A small protein offers an antibody little to hold, and this site on a copper chaperone mixed short loops and stretches of helix with charged side chains, cysteine and exposed backbone. Covering such a surface strips water from polar groups, so the chemical problem was to give those groups new partners while fitting closely around them.

The target sequence was: MMETVLEVKGMTCGHCKSAVEVAAKEVAGVSEAAADIEQGIATITHDESVNIEDVKQSIEDQGYDVK

The starting antibody Fv was: VH: QVQLVQSGAEVKKPGASVKVSCKGSGYNDKPDDAHWVRQAPGQRLEWIGQINLNDGQPKYNQKFKGRVTLTVDISASTAYMELSSLRSEDTAVYYCARDKGKEFFTIWGQGTLVTVSS VL: DVVMTQSPLSLPVTPGEPASISCRSSQSLQLKRGKYFLNWYLQKPGQSPQLLIYGASNRASGVPDRFSGSGSGTDFTLKISRVEAEDVGVYYCMQVMEFPHTFGQGTKVEIK

The two are predicted to dock like this:
Amino acid sequence: MMETVLEVKGMTCGHCKSAVEVAAKEVAGVSEAAADIEQGIATITHDESVNIEDVKQSIEDQGYDVK
Amino acid sequence: QVQLVQSGAEVKKPGASVKVSCKGSGYNDKPDDAHWVRQAPGQRLEWIGQINLNDGQPKYNQKFKGRVTLTVDISASTAYMELSSLRSEDTAVYYCARDKGKEFFTIWGQGTLVTVSS
Amino acid sequence: DVVMTQSPLSLPVTPGEPASISCRSSQSLQLKRGKYFLNWYLQKPGQSPQLLIYGASNRASGVPDRFSGSGSGTDFTLKISRVEAEDVGVYYCMQVMEFPHTFGQGTKVEIK
């Protein structure tokens, strides 16, 4: 299991945090996603098969910018 | 009918503290955040901070750094704002508000007048 | 902090006429996917603020269709197609993209 930290812009509410976490976990191979509104980050726990760009895309489809 | 009910008006002296409560009722969804906003007489609305109602994690406007504490009692559906070291410029109506899904600040309490005078 | 600037600050209107309120932000409130972080609120005399528009253009539940929002980037507009007596009060724009969340100065709409 690997951890990848993503910077997420626009995540300023609890609903936003939940939407980001759900979107990240929809990607196969992601086991956990924890968003932190204070730091503006999402920490993604995933296996080696995950293409992190797929996680970024899933989050961006919810309307947030991911770096 | 979704409502937020705030505690009553307060009169305080400079240097004191005030704690305002905001109780929710009538929800058919869990709110994610409670916000606190104030409005001094004749002034614009000013965001004080917010607190996540599920984990109690607060975020503060740095303008109020060290003077404001936000808490929540989840079992009572009540959010609290405590403002310490009160000054005359803290005289304002204090509002709580809660989000409804993507709609920020949809549900507002009736406001609590806090008057700081010697 | 993101500075929100409204114009006009006072807007006397005749009932039945249109009204338009401008809100400008000191930085973009729009992300790549067109998500907008600009809301409009009305505070009627003696009342708490109420949400009118979220995401720049989406009417909140129960808000009449005479209210509409538009704009992008740093420039946003609230329009009332025909002002009614019940629409008097102070209109605020608010950005919710960055902490701290910030409001405009308010635009007082009143019947002349």
């Amino acid at each position: 299991m690997m951890e990848t930290v993503l910077e997420v812009k626009g995540m300023t509410c609890g609903h936003c945090k939940s939407a980001v976490e759900v979107a990240a976990k929809e990607v196969a191979g992601v086991s956990e996603a924890a968003a932190d509104i204070e730091q503006g980050i999402a920490t993604i726990t995933h296996d080696e098969s995950v293409n992190i760009e797929d996680v970024k895309q899933s989050i961006e489809d919810q309307g947030y910018d991911v770096k | 009918q979704v409502q937020l009910v705030q505690s009553g008006a307060e009169v305080k002296k400079p240097g004191a503290s005030v704690k305002v409560s905001c109780k929710g009722s009538g929800y058919n969804d869990k709110p994610d955040d409670a916000h606190w906003v104030r409005q001094a007489p004749g002034q614009r609305l000013e965001w004080i901070g917010q607190i996540n109602l599920n984990d109690g994690q607060p975020k503060y406007n740095q303008k109020f750094k060290g003077r404001v504490t936000l808490t929540v009692d989840i079992s009572a559906s009540t959010a609290y704002m405590e403002l310490s070291s009160l000054r005359s410029e803290d005289t304002a109506v204090y509002y709580c508000a809660r989000d409804k899904g993507k709609e920020f600040f949809t549900i507002w309490g009736q406001g609590t007048l806090v008057t700081v005078s010697s | 902090d993101v500075v929100m600037t409204q114009s006009p600050l006072s807007l006397p209107v005749t009932p039945g006429e249109p009204a338009s309120i401008s809100c400008r932000s000191s930085q973009s409130l729009q992300l790549k996917r067109g998500k907008y972080f600009l809301n409009w609120y009305l505070q009627k005399p003696g009342q708490s603020p109420q949400l009118l528009i979220y995401g720049a253009s989406n009417r909140a539940s129960g808000v009449p269709d005479r209210f509409s929002g538009s704009g992008s980037g740093t420039d946003f507009t609230l329009k009332i197609s025909r002002v009614e007596a019940e629409d008097v009060g102070v209109y605020y724009c608010m950005q919710v993209m960055e902490f701290p969340h910030t409001f405009g100065q308010g635009t007082k709409v009143e019947i002349k």

The prefixes H: and L: mark the binder's heavy and light chains, and unprefixed residues belong to the target. Numbering is sequential along each chain and follows no antibody scheme. All structures were computed, and every verdict on binding was a prediction from a modelled interface, with nothing measured.

The first design made H:K102R in CDR-H3, where the lysine only grazed target H15. The complex was predicted to be about as tight as the starting one. The arginine formed a hydrogen bond to the backbone of Q62, but this brought no evident advantage, and lysine stayed.

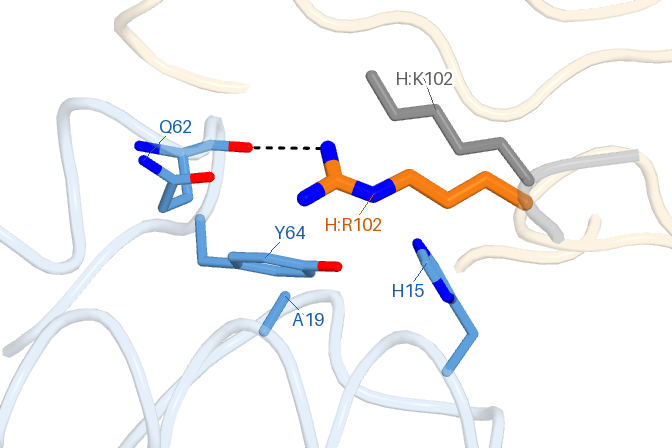
H:K102R near target H15, Q62 and Y64, with the old side chain gray, the new one orange and target residues blue. In every panel, a dashed line is a polar contact in that particular model; the text follows the consensus of the predictions, so the two can differ.

In CDR-L1, L:K35H replaced a lysine that lay against G63. The variant was predicted to grip about as tightly as the starting design. Histidine kept the G63 contact and L:M97 settled against K9, so either side chain seemed adequate at L:35. The mutation was not kept.

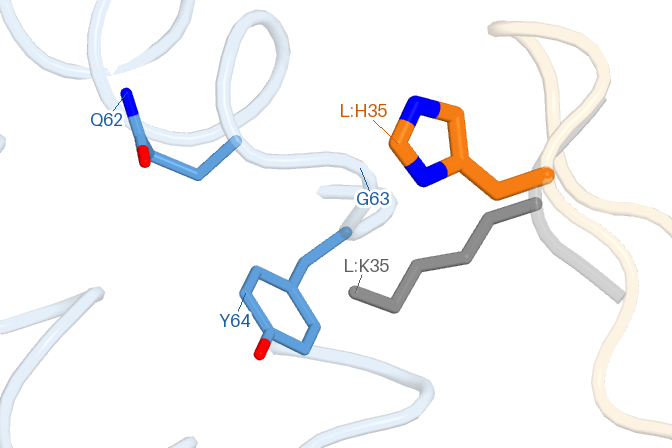
L:K35H beside target Q62, G63 and Y64.

L:M97L changed a CDR-L3 methionine that brushed K9, G10 and T12. This variant was predicted to associate more readily than the start, and it became the best design so far. Leucine packed against K9, probably because its compact, branched shape suited the hydrocarbon part of that lysine better than flexible methionine did.

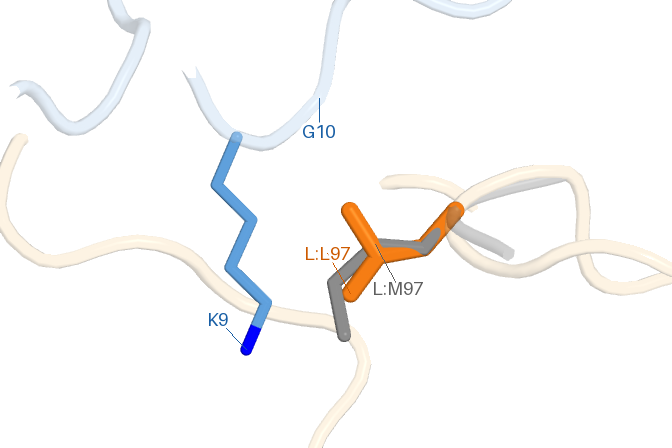
L:M97L beside target K9 and G10.

L:R33N replaced a CDR-L1 arginine that rested on E60 and formed a salt bridge with D61. The mutation was expected to weaken binding and was dropped. Asparagine made a hydrogen bond to the E60 backbone, but a short, neutral side chain apparently could not make up for the lost charge pair on this acidic helix.

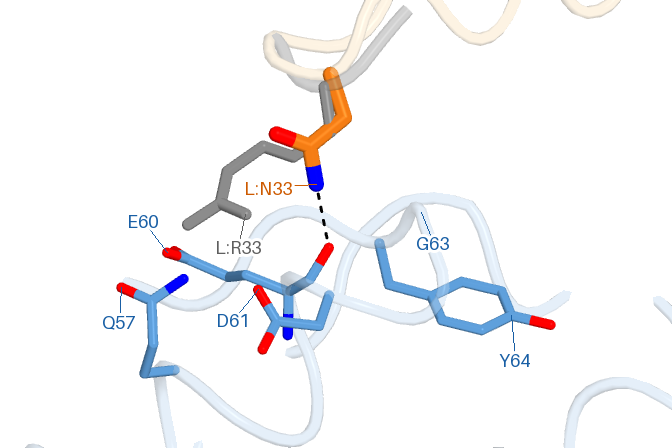
L:R33N near target Q57, E60 and D61.

L:L97N put an amide in place of the leucine lying against K9. The complex was predicted to be far looser than with the best design so far, and leucine stayed. The variant could not be placed reliably on the target, so there were no contacts to interpret, although loss of nonpolar packing was a plausible cause.

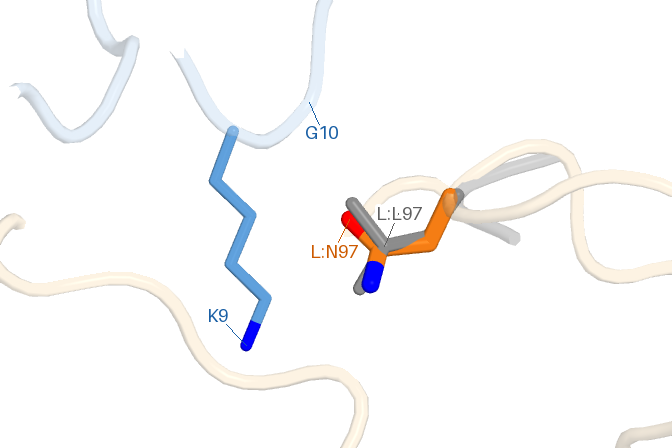
L:L97N with target K9 and G10.

H:D33K reversed the charge of a CDR-H1 aspartate that was hydrogen-bonded to the G14 backbone. With this mutation, the binder was predicted to grip far more loosely, and it was set aside. No trustworthy arrangement of the complex emerged. On general chemical grounds, lysine was probably a poor substitute, being longer and unable to accept a hydrogen bond from a backbone NH.

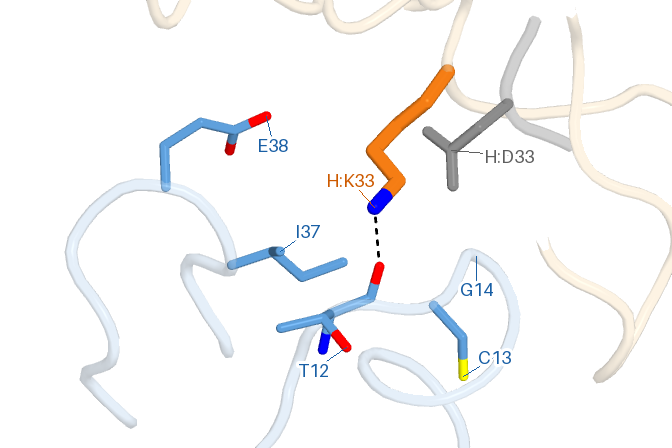
H:D33K with target T12, C13 and G14.

H:K102E reversed the charge of the CDR-H3 lysine, which by then packed against H15. The variant was predicted to associate more readily and became the best design so far, carrying L:M97L with it. Glutamate also lay against H15, and H:P31 gained a backbone-to-backbone hydrogen bond with that residue. Since lysine and arginine had fared alike, the surroundings of this histidine may have preferred a negative charge to a positive one.

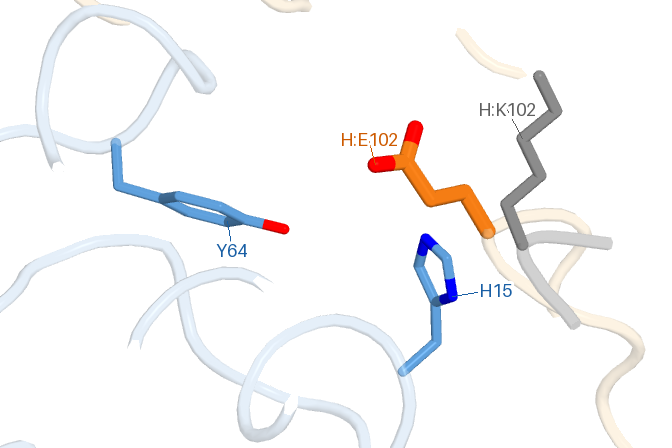
H:K102E near target H15 and Y64.

H:D33S shortened the aspartate that touched C13 and bonded to the G14 backbone. It was expected to weaken binding and was not kept. Serine scarcely reached G14, H:P31 lost its contact with G14 and its bond to H15, and H:K59 lost its salt bridge with E38. These wider losses suggested that the aspartate helped seat the heavy chain.

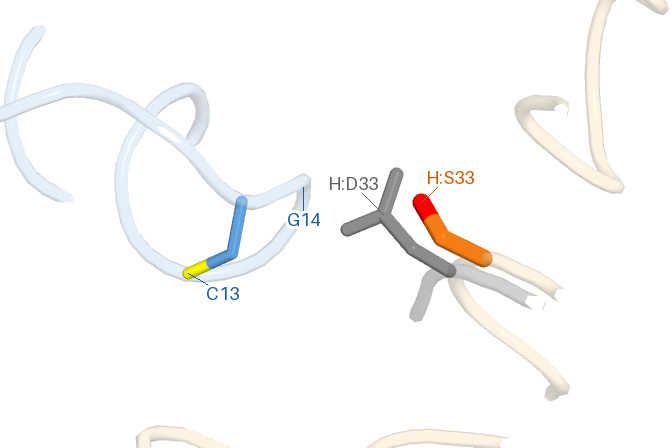
H:D33S beside target C13 and G14.

L:L97Y exchanged the leucine on K9 for an aromatic residue. The modelled complex was far looser than with the best design so far, so leucine remained. Tyrosine only skimmed K9, G10 and T12, and a new hydrogen bond from L:K35 to the Q62 backbone did not compensate. Taken with methionine and asparagine, this pointed to a position suited to a compact nonpolar side chain, with the ring probably too bulky to fit well.

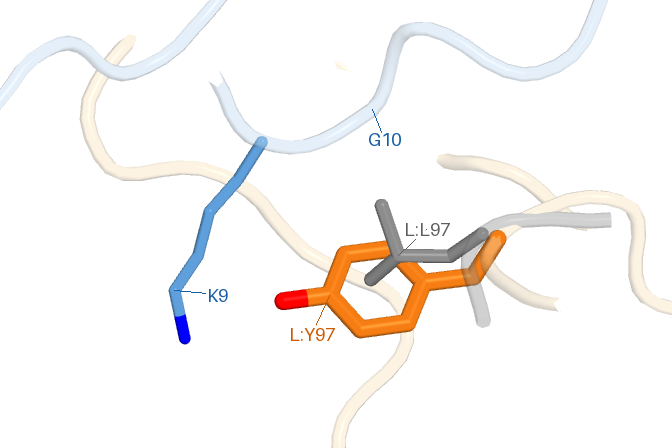
L:L97Y beside target K9 and G10.

H:F104M replaced the CDR-H3 phenylalanine that covered C13. The binder was predicted to hold on about as tightly as before, and phenylalanine stayed. Methionine maintained the C13 contact, although the backbone bond between H:P31 and H15 was lost. Nonpolar contact seemed to matter more here than the ring itself.

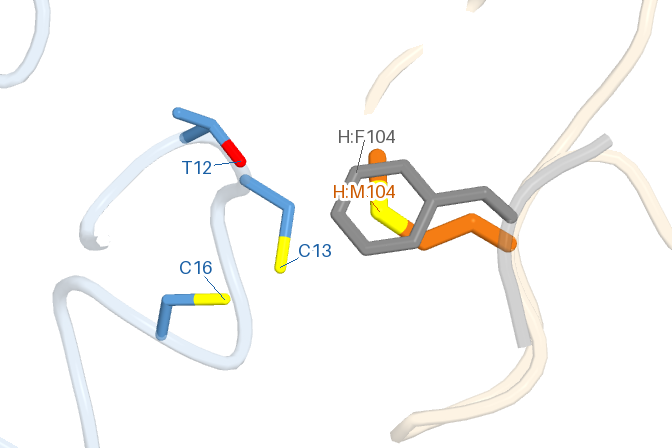
H:F104M near target T12, C13 and C16.

H:K59A trimmed a CDR-H2 lysine that packed against E38 and formed a salt bridge with it. The variant was predicted to associate more readily and became the best design so far. Alanine still touched E38, which now made a hydrogen bond to the H:Y60 backbone and a salt bridge with H:K65. Elsewhere, L:R33 gained packing against D61, while L:K35 lost its packing against Y64. Removing the long side chain may have let E38 reach a better set of partners.

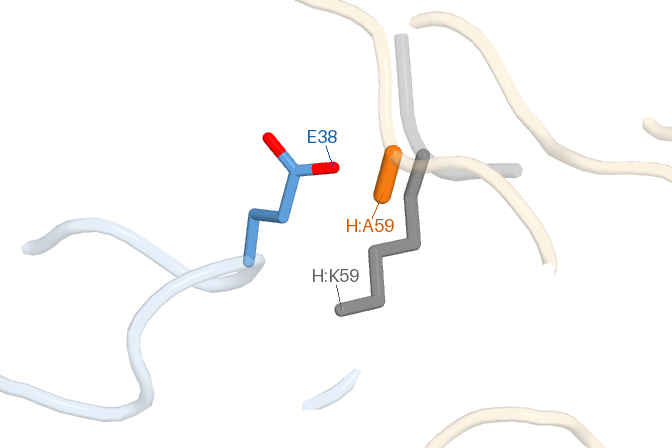
H:K59A beside target E38.

L:V96H altered a CDR-L3 valine whose backbone was hydrogen-bonded to T12. The resulting complex was predicted to be tighter, and this became the best design so far. Histidine made the same backbone bond, so the contacts did not explain the gain.

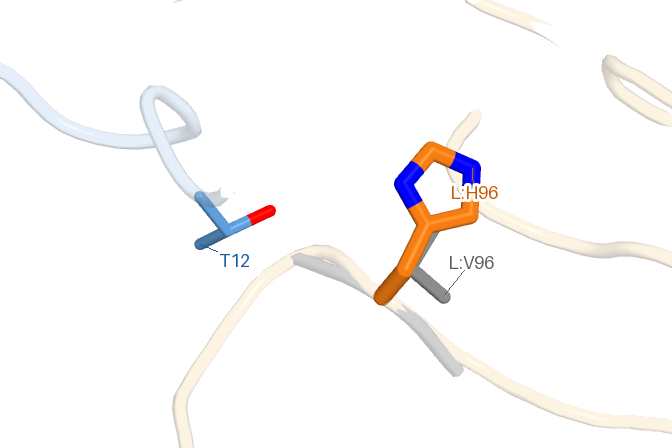
L:V96H beside target T12.

H:D33N swapped the aspartate at C13 and the G14 backbone for its neutral amide. The predicted grip was looser than that of the best design so far, and aspartate stayed. Asparagine made only glancing contact with T12, C13 and G14. Around it, H:N52 bonded to the G14 backbone, H:E102 met C13 and H:F104 met T12, while L:R33 lost its packing against E60. Because asparagine is nearly the size of aspartate, the carboxylate itself was probably what mattered, consistent with the serine and lysine results.

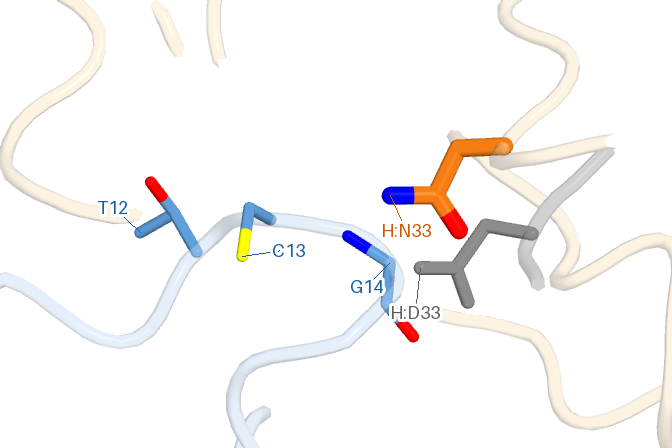
H:D33N beside target T12, C13 and G14.

L:Y36Q changed a CDR-L1 tyrosine that had no lasting contact with the target. It was expected to leave binding as it was and was not carried forward. Glutamine found no stable partner either, as might be expected of a position outside the contact surface.

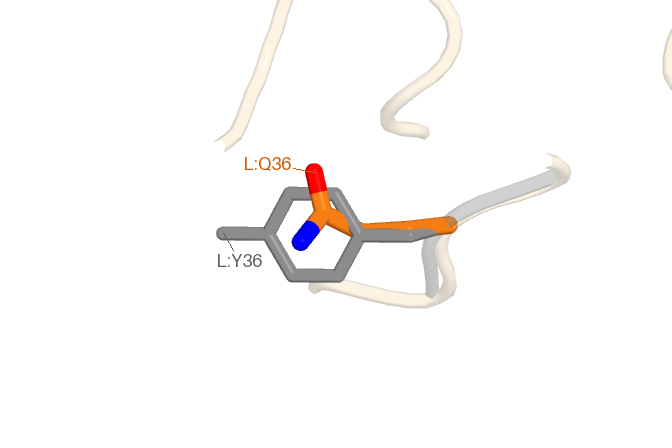
L:Y36Q, with no target residue close enough to be drawn.

H:G101N added a side chain to a CDR-H3 glycine that lightly touched H15. The complex was predicted to be no different in strength from the best design so far, and glycine stayed. Asparagine remained at the fringe of H15, apparently tolerated but adding little.

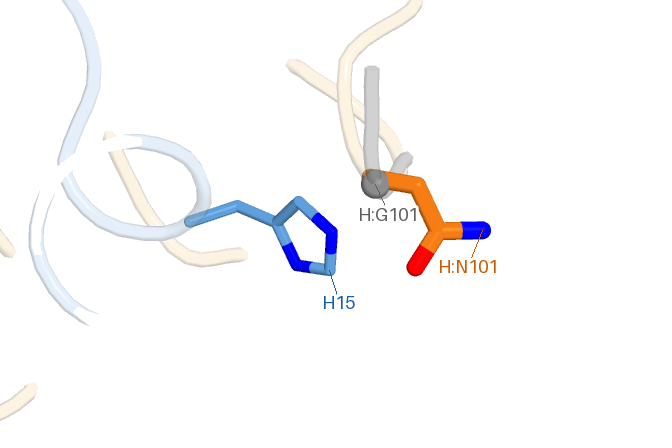
H:G101N near target H15.

H:P58N replaced a CDR-H2 proline that just reached E38. The binder was predicted to grip about as tightly as the best design so far, and the mutation was not kept. Asparagine likewise only grazed E38. Nearby, H:D55 formed a salt bridge with K17, and H:Q57 bonded to K17 and packed against I37. The cost of taking polar groups out of water may have offset these added contacts.

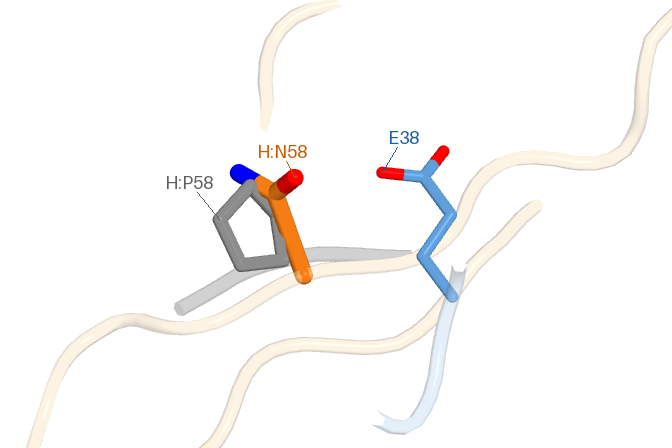
H:P58N near target E38.

The best design overall combined L:M97L, H:K102E, H:K59A and L:V96H. It was predicted to bind far better than the start, and its interface was modelled with confidence.

Its sequence was: VH: QVQLVQSGAEVKKPGASVKVSCKGSGYNDKPDDAHWVRQAPGQRLEWIGQINLNDGQPAYNQKFKGRVTLTVDISASTAYMELSSLRSEDTAVYYCARDKGEEFFTIWGQGTLVTVSS VL: DVVMTQSPLSLPVTPGEPASISCRSSQSLQLKRGKYFLNWYLQKPGQSPQLLIYGASNRASGVPDRFSGSGSGTDFTLKISRVEAEDVGVYYCMQHLEFPHTFGQGTKVEIK

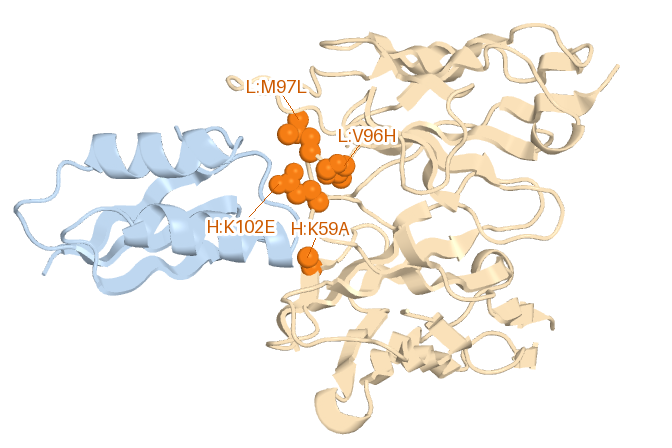
The whole final complex, with the target pale blue, the binder pale orange and the side chains that differ from the start as orange spheres.

The predictions favored a binder that closely surrounded the target segment from T12 to H15. Aspartate at H:33 bonded to the G14 backbone and outranked every replacement tried. A nonpolar side chain at H:104, either phenylalanine or methionine, covered C13, and glutamate was preferred to a basic residue at H:102, beside H15. T12 was held by H:Q50, L:F99, L:H101 and the backbone of L:96, where histidine outranked valine for no clear reason.

Around that center, the predictions favored leucine at L:97 against K9, arginine at L:33 against E60 and D61, and a small residue, alanine, at H:59, with E38 pairing elsewhere. They argued against a neutral or positive replacement at H:33, a polar or bulky aromatic residue at L:97, and a short, neutral one at L:33.